# Fitting a helical minibinder to a sorting domain

A tyrosine sits on a strand of this target, offering an aromatic ring to lean on and a hydroxyl for hydrogen bonds. It belongs to a secretion system C-terminal sorting domain-containing protein from an unclassified Bacteroidota bacterium. All the structures and outcomes here come from computation, and none from experiment.

The target: MKPDFRIYPNPTNGELIIEKFDPDPIVVELYNSNGQQIKRFDLQLLENRINITDLCNGVYYMKLITKRNSIIKMIIKK

The starting binder, 92 residues long: SVSAAEAKRVLERIVGKMAEDEEYEERFTAIATVAVEDGNSEIAQVMGKIYGKVMTGEKSPKSPEIKALIAELARLIAKSSKKLQKLVASYN

Here is the predicted structure of the unmutated complex.
């Protein structure tokens, strides 16, 4: 299957690149392992940079919300 | 529904292969997606531990720690939503 997004690096030290293959804007929500939303980003570009250096090391759930659907990716912060 | 024993067999296979096979990682992530959508923080926490330790190479999928986490996850899934149980059973 071809991905709708590329998100790297994973694991990350705090900087993430999110590449979209659709020009439509998306919302990205980041959740900790307890299910709490801790970050939100509105992404307009095909290539976007976000920073999570301020977060504790661990695993996070990134929800990428498009007009049509949403998907979740697991992100390792180390 | 899915029994804890059936869920354990499915999860052992998925976790055992997910670091080397993208299709199995996608199965793991699909289960995690339903758990997060359900608001099941216990399942999400256990899956995060497994994913982080296995995908970084910190722990083997066959290590005692990962085996214990898989057993705990299987018990939690057996008591979870019908949607999540059906998804896991579909991977059998």
């Amino acid at each position: 299957m071809k991905p709708d997004f590329r998100i790297y690096p994973n694991p990350t030290n705090g900087e993430l690149i999110i590449e979209k293959f659709d020009p439509d804007p998306i919302v990205v929500e980041l959740y900790n392992s307890n299910g709490q939303q801790i970050k939100r980003f509105d992404l307009q570009l095909l290539e976007n940079r976000i920073n999570i250096t301020d977060l504790c090391n661990g695993v996070y759930y990134m929800k990428l919300i498009t007009k049509r659907n949403s998907i979740i990716k697991m992100i390792i912060k180390k | 529904s899915v029994s804890a024993a059936e869920a354990k067999r499915v999860l052992e296979r998925i976790v055992g292969k997910m670091a080397e096979d993208e299709e199995y990682e996608e199965r793991f992530t699909a289960i995690a997606t339903v758990a997060v959508e359900d608001g099941n923080s216990e399942i999400a926490q256990v899956m995060g531990k497994i994913y982080g330790k296995v995908m970084t190479g910190e722990k083997s999928p066959k290590s005692p720690e990962i085996k214990a986490l898989i057993a705990e996850l299987a018990r939690l899934i057996a008591k979870s939503s019908k949607k999540l149980q059906k998804l896991v059973a579909s991977y059998n």

That tyrosine is the target's Tyr61. The binder's second helix lies against it and the nearby Ile72 and Met74, while the third runs from the target's Ser33–Asn34 loop past Tyr61 to Ile76. Each round makes one or more swaps in the incumbent, the best design so far, and compares the result with it.

## Around the target's Met74

Round 1 tries Met47Arg on the binder's third helix, where the methionine only grazes target Tyr61 and Met74. The swap is predicted to destabilize the complex severely, and it is dropped. No reliable binding arrangement emerges, so any explanation is tentative, but a charged group may be hard to accommodate beside these largely nonpolar side chains.

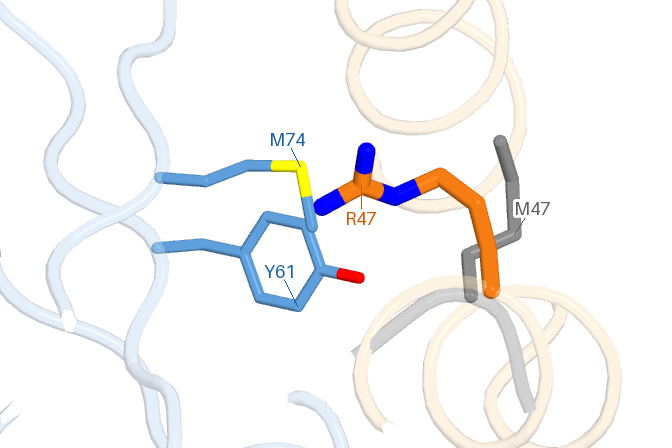
Met47Arg laid onto the earlier pose, with the old side chain in gray, the new one in orange and target Tyr61 and Met74 in blue. These views use one predicted model apiece and draw its polar contacts as dashes; the description keeps to bonds found in a majority of the models.

Round 2 makes Thr29Glu on the second helix, replacing a residue that brushes target Ile72 and Met74. This is predicted to stabilize the complex, giving a new incumbent. Glu29 packs against target Lys73 and Met74, forms a salt bridge with the lysine and hydrogen-bonds to the methionine's backbone. Binder Tyr51 also gains hydrogen bonds to that backbone and to target Asn10. The longer side chain probably reaches partners that threonine cannot.

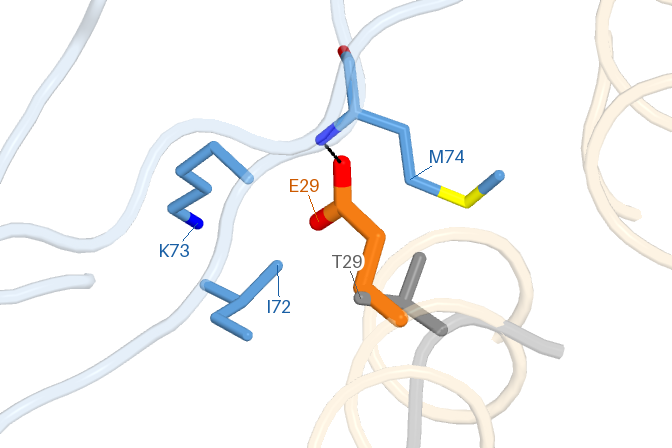
Thr29Glu beside target Ile72, Lys73 and Met74.

## The fifth helix, the loop and the Lys73 strand

In round 3, Tyr91Phe removes a hydroxyl from the fifth helix, at a position with no lasting target contact. Predicted stability is essentially unchanged, and the incumbent stays. The phenylalanine is just as uninvolved.

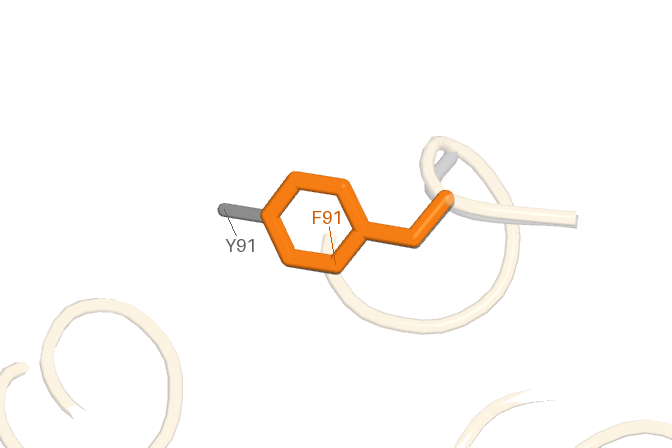
Tyr91Phe, with no target residue close enough to draw.

Round 4 tests Gln45Glu. This third-helix glutamine packs and hydrogen-bonds with target Asn34, and its backbone bonds to that of Ser33. The prediction is a sharply destabilized complex, so Gln45 remains. The binder adopts a different pose, in which Glu45 has no consistent partner. Trading an amide for a carboxylate removes a hydrogen-bond donor and adds a charge, either of which could upset the fit to the loop.

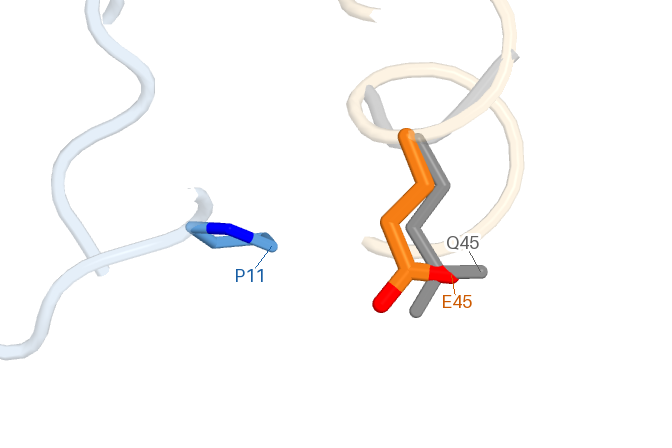
Gln45Glu near target Pro11, with the old binder laid onto the new pose.

Round 5's Glu29Asp shortens the side chain that links to target Lys73 and the Met74 backbone. It is predicted to destabilize the complex heavily and is discarded. Asp29 still touches Lys73 but makes neither the salt bridge nor the hydrogen bond. Binder Ala32 gains contact with target Met74, while binder Val36 loses Ile72. The same charge on a shorter arm apparently falls short of its partners.

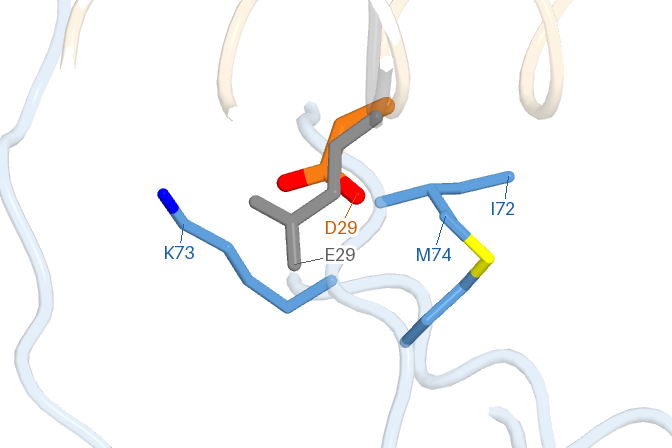
Glu29Asp with target Ile72, Lys73 and Met74.

## Across the strands, from Val59 to Met74

Round 6 combines Gly48Ala/Gly52Glu on the third helix. The Gly48 backbone hydrogen-bonds to target Tyr61, and Gly52 lightly touches target Val59 and Ile76. Together the swaps are predicted to stabilize the complex, and both enter the incumbent. Each new side chain packs against Val59, and the Tyr61 bond survives. Added packing and a firmer helix without the glycines are plausible causes, though neither swap can be credited alone.

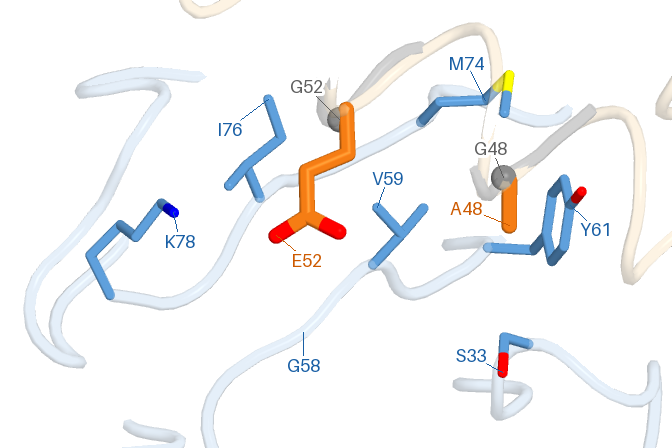
Gly48Ala/Gly52Glu among target Ser33, Gly58, Val59, Tyr61, Met74, Ile76 and Lys78.

Round 7 pairs Glu29Val/Gln45His, changing the binder's links to target Lys73 and Met74 and to the Ser33–Asn34 loop. Computed stability hardly moves, and neither swap is kept. Val29 only packs on Met74, while His45 preserves the hydrogen bonds to Ser33 and Asn34. Binder Ala44 gains contact with Asn34, but binder Glu37 loses a salt bridge to target Lys63, and Tyr51 its bond to target Asn10. The Lys73 salt bridge thus seems dispensable in this combination, although one swap could be masking the other.

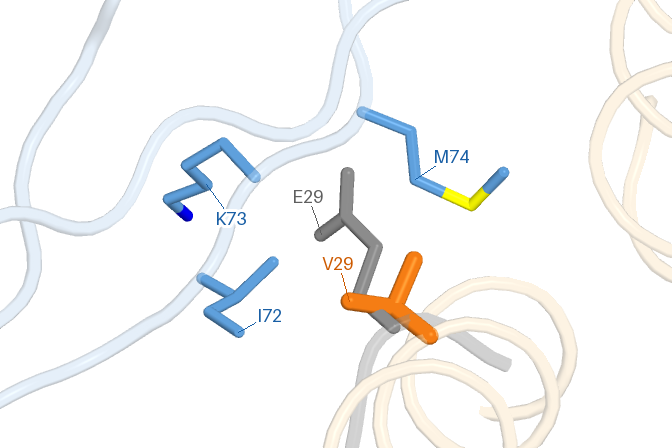
Glu29Val, one swap of the pair, beside target Ile72, Lys73 and Met74.

Round 8 brings Phe28Tyr to a second-helix ring that rests on target Met74. The complex is predicted to be about as stable as before, so Phe28 stays. Tyr28 keeps that packing, and binder Ala48 picks up contact with target Tyr61. The ring seems to matter more than the hydroxyl.

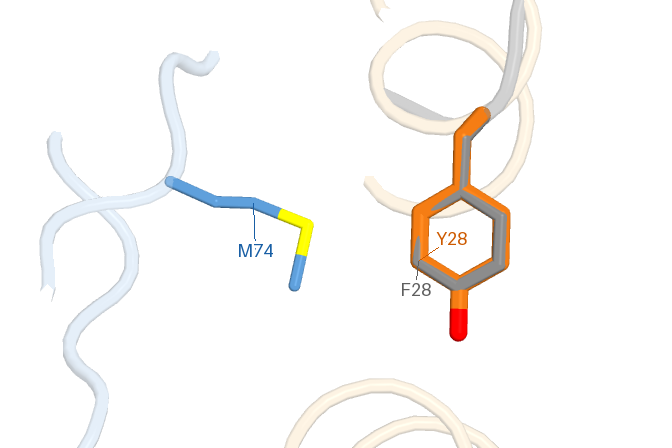
Phe28Tyr against target Met74.

Round 9 applies Glu29Thr/Ala48Gly, restoring the starting residues at the contacts with target Lys73 and Met74 and with Val59 and Tyr61. A large destabilization is predicted, and the pair is rejected. Both positions now merely skim the target. Binder Val36 also loses target Tyr31, Glu37 its Lys63 salt bridge, and Gln45 its backbone bond to Ser33. Thinning the contacts on both helices may loosen the whole interface, but the blame cannot be divided.

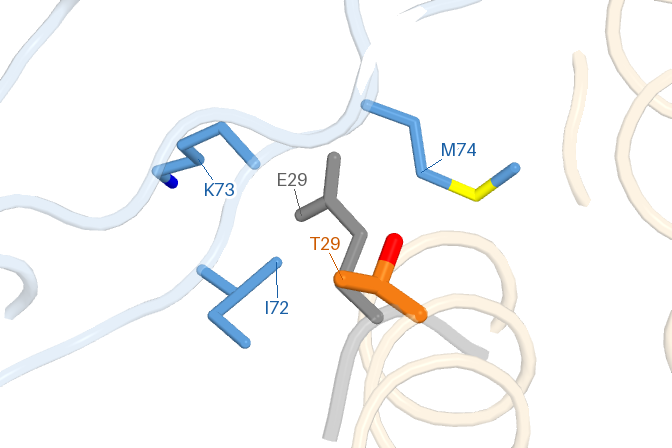
Glu29Thr, one swap of the pair, near target Ile72, Lys73 and Met74.

## Tyr61 and the edges of the site

Round 10 enlarges a third-helix residue with Ala44Leu. The alanine packs on target Tyr61 and hydrogen-bonds to it through the backbone. The leucine is predicted to stabilize the complex, and this design becomes the incumbent. Leu44 makes the same kinds of contact, while binder Val36 loses target Ile72, Glu37 its Lys63 salt bridge, and Gln45 its packing on Asn34. These changes do not explain the gain, though leucine may cover the aromatic ring more fully.

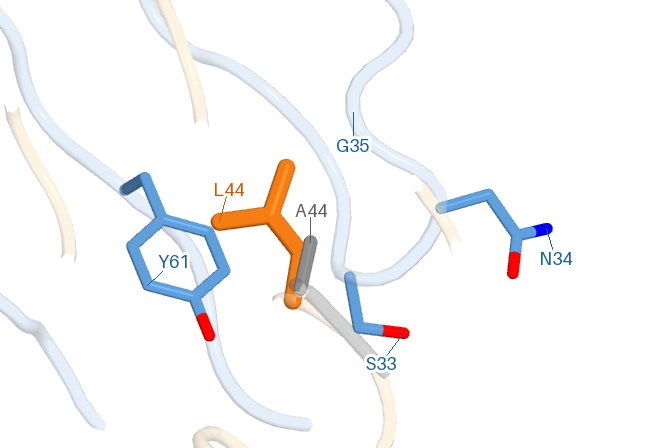
Ala44Leu with target Ser33, Asn34, Gly35 and Tyr61.

Round 11 turns to Glu22Asn, at a second-helix position without a persistent target partner. The modelled complex is neither stabilized nor destabilized, and Glu22 stays. Asparagine finds no partner either, so the charge appears unimportant.

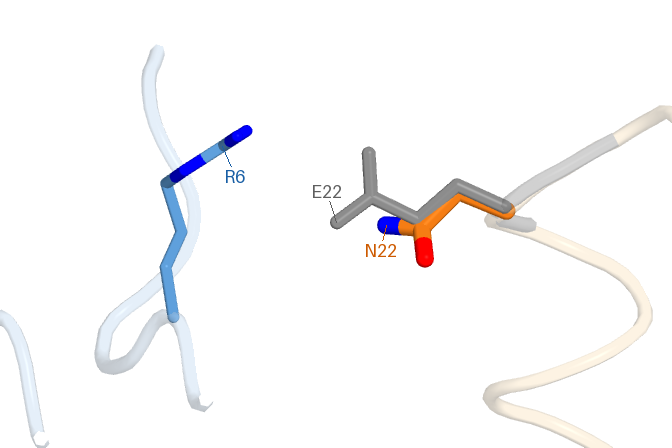
Glu22Asn near target Arg6.

Ser41Tyr, in round 12, replaces a third-helix serine that hydrogen-bonds to the backbone of target Asn34. Predicted stability holds level, and the swap is not adopted. Tyr41 packs against Asn34 instead, perhaps making up for the lost bond.

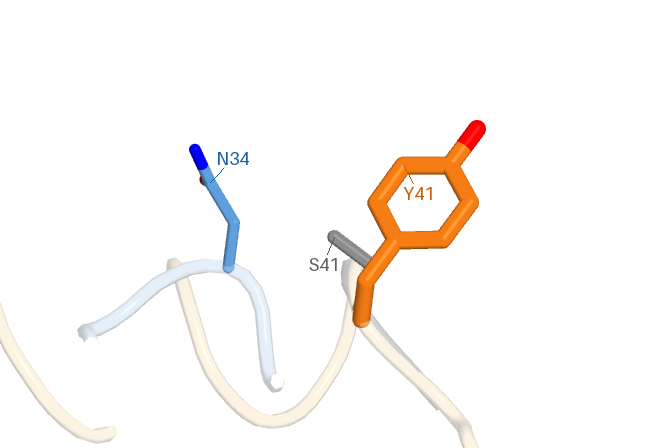
Ser41Tyr next to target Asn34.

Round 13 introduces Ala48Arg where the alanine touches target Val59 and its backbone bonds to Tyr61. This is predicted to destabilize the complex greatly, so alanine remains. Arg48 keeps both contacts and reaches target Ser33, but binder Ser41 and Gln45 lose their hydrogen bonds to the loop's backbone. The long, charged side chain probably crowds a space that suits a methyl group.

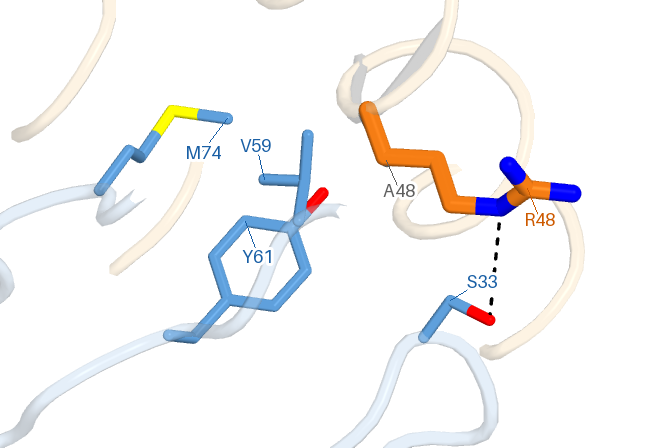
Ala48Arg among target Ser33, Val59, Tyr61 and Met74.

Round 14 reverses a charge with Glu22Lys, where the glutamate has no regular contact with the target. No real shift in stability is predicted, and the incumbent stands. Lys22 likewise stays unengaged.

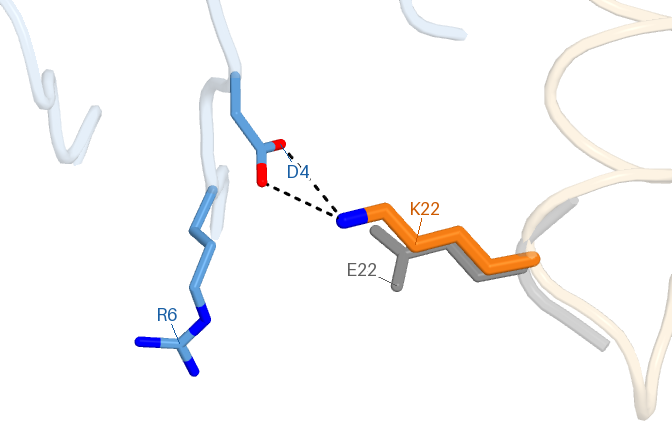
Glu22Lys near target Asp4 and Arg6.

## The Tyr31 patch and the rim

Round 15 tries Val36His on the second helix, where valine packs against target Tyr31 and Tyr61. The two complexes are predicted to be similarly stable, and valine is retained. His36 touches target Tyr31, Lys63 and Ile72. Binder Ala48 and Thr56 gain packing on target Tyr61 and Ile76 respectively, while Ser41 and Gln45 lose their bonds to the loop's backbone. The gains and losses may cancel.

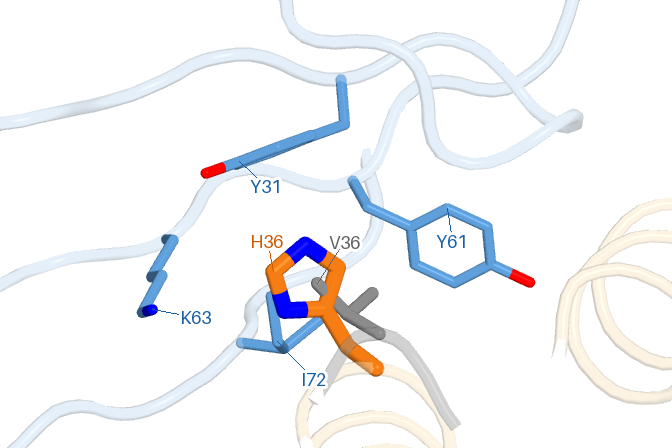
Val36His with target Tyr31, Tyr61, Lys63 and Ile72.

In round 16, Val36Ala trims that same contact with the two target tyrosines. The swap is predicted to destabilize the complex and is set aside. Ala36 leaves both rings and only brushes target Ile72. Binder Gln45 regains packing on target Asn34, but Ser41 loses its bond there. Since histidine is tolerated, the position seems to need enough bulk to reach Tyr31.

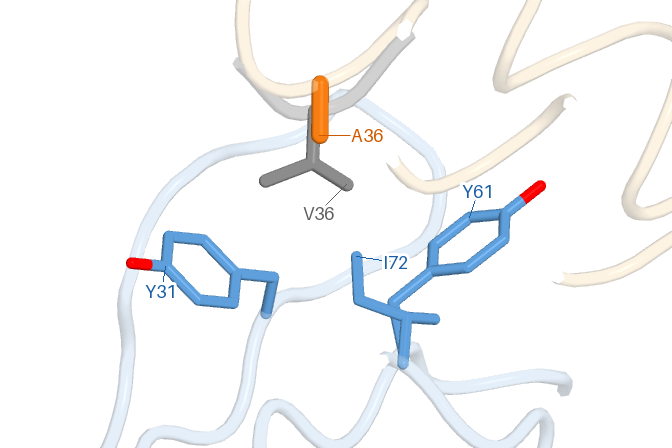
Val36Ala near target Tyr31, Tyr61 and Ile72.

Round 17 makes Glu52Arg, changing a residue that lies against target Val59. Stability is predicted to stay much the same, so Glu52 is kept. Arg52 also packs on Val59, suggesting that the side chain's carbon stem matters more than its charge.

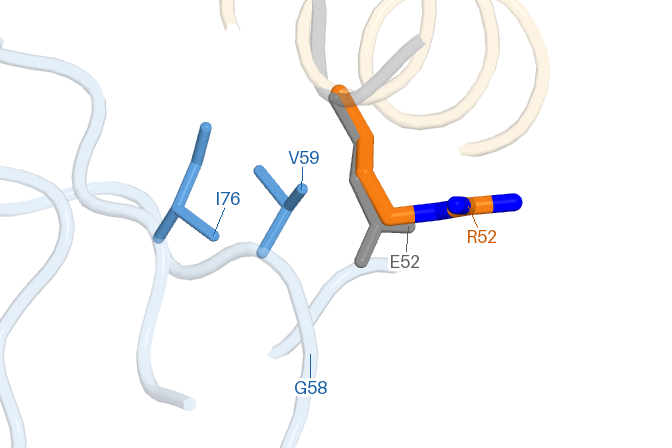
Glu52Arg beside target Gly58, Val59 and Ile76.

Round 18 tests Glu22Pro, again replacing the glutamate that lacks a steady target contact. The prediction shows no appreciable change, and the swap is not carried forward. Proline makes no lasting contact either, and although it often disrupts helices, it seems tolerated here.

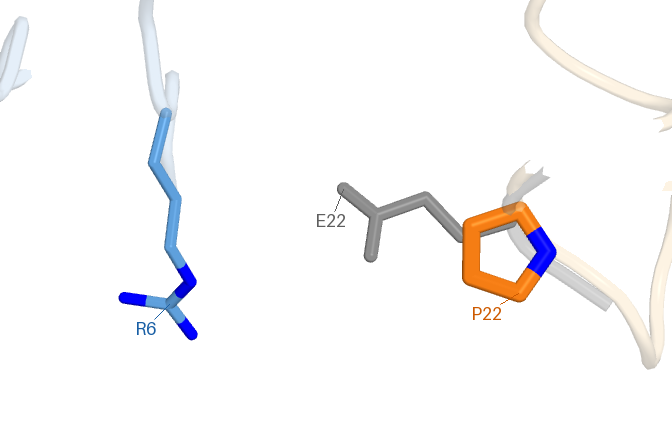
Glu22Pro near target Arg6.

## What this target wants

The best design is the incumbent from round 10, carrying Thr29Glu/Ala44Leu/Gly48Ala/Gly52Glu. It is predicted to form a much more stable complex than the starting binder, with a confidently modelled interface.

Its sequence: SVSAAEAKRVLERIVGKMAEDEEYEERFEAIATVAVEDGNSEILQVMAKIYEKVMTGEKSPKSPEIKALIAELARLIAKSSKKLQKLVASYN

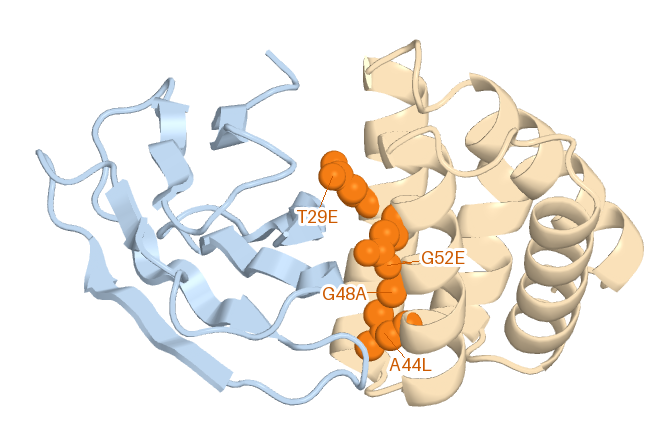
The final complex, with the target in pale blue, the binder in pale orange and the side chains that differ from the start as orange spheres.

The predictions favor nonpolar cover for the target's strands. On the binder, that means leucine at 44 against Tyr61, something larger than alanine at 36 against Tyr31, and an aromatic ring at 28 against Met74. Beside target Val59, they favor a small alanine at 48 together with a long side chain of either charge at 52. Binder Ala32, Thr33 and Tyr51 also contact the target, but are never varied.

Among the polar contacts, the predictions favor glutamate at binder position 29, long enough to reach target Lys73 and the Met74 backbone, although valine holds level when paired with His45. Position 45 appears to suit an uncharged hydrogen-bonding residue facing the target's Asn34. Binder positions 22, 41 and 91 tolerate the swaps tried.

The computed results argue against arginine at 47 or 48, aspartate at 29, glutamate at 45, alanine at 36, and a joint return to Thr29 and Gly48.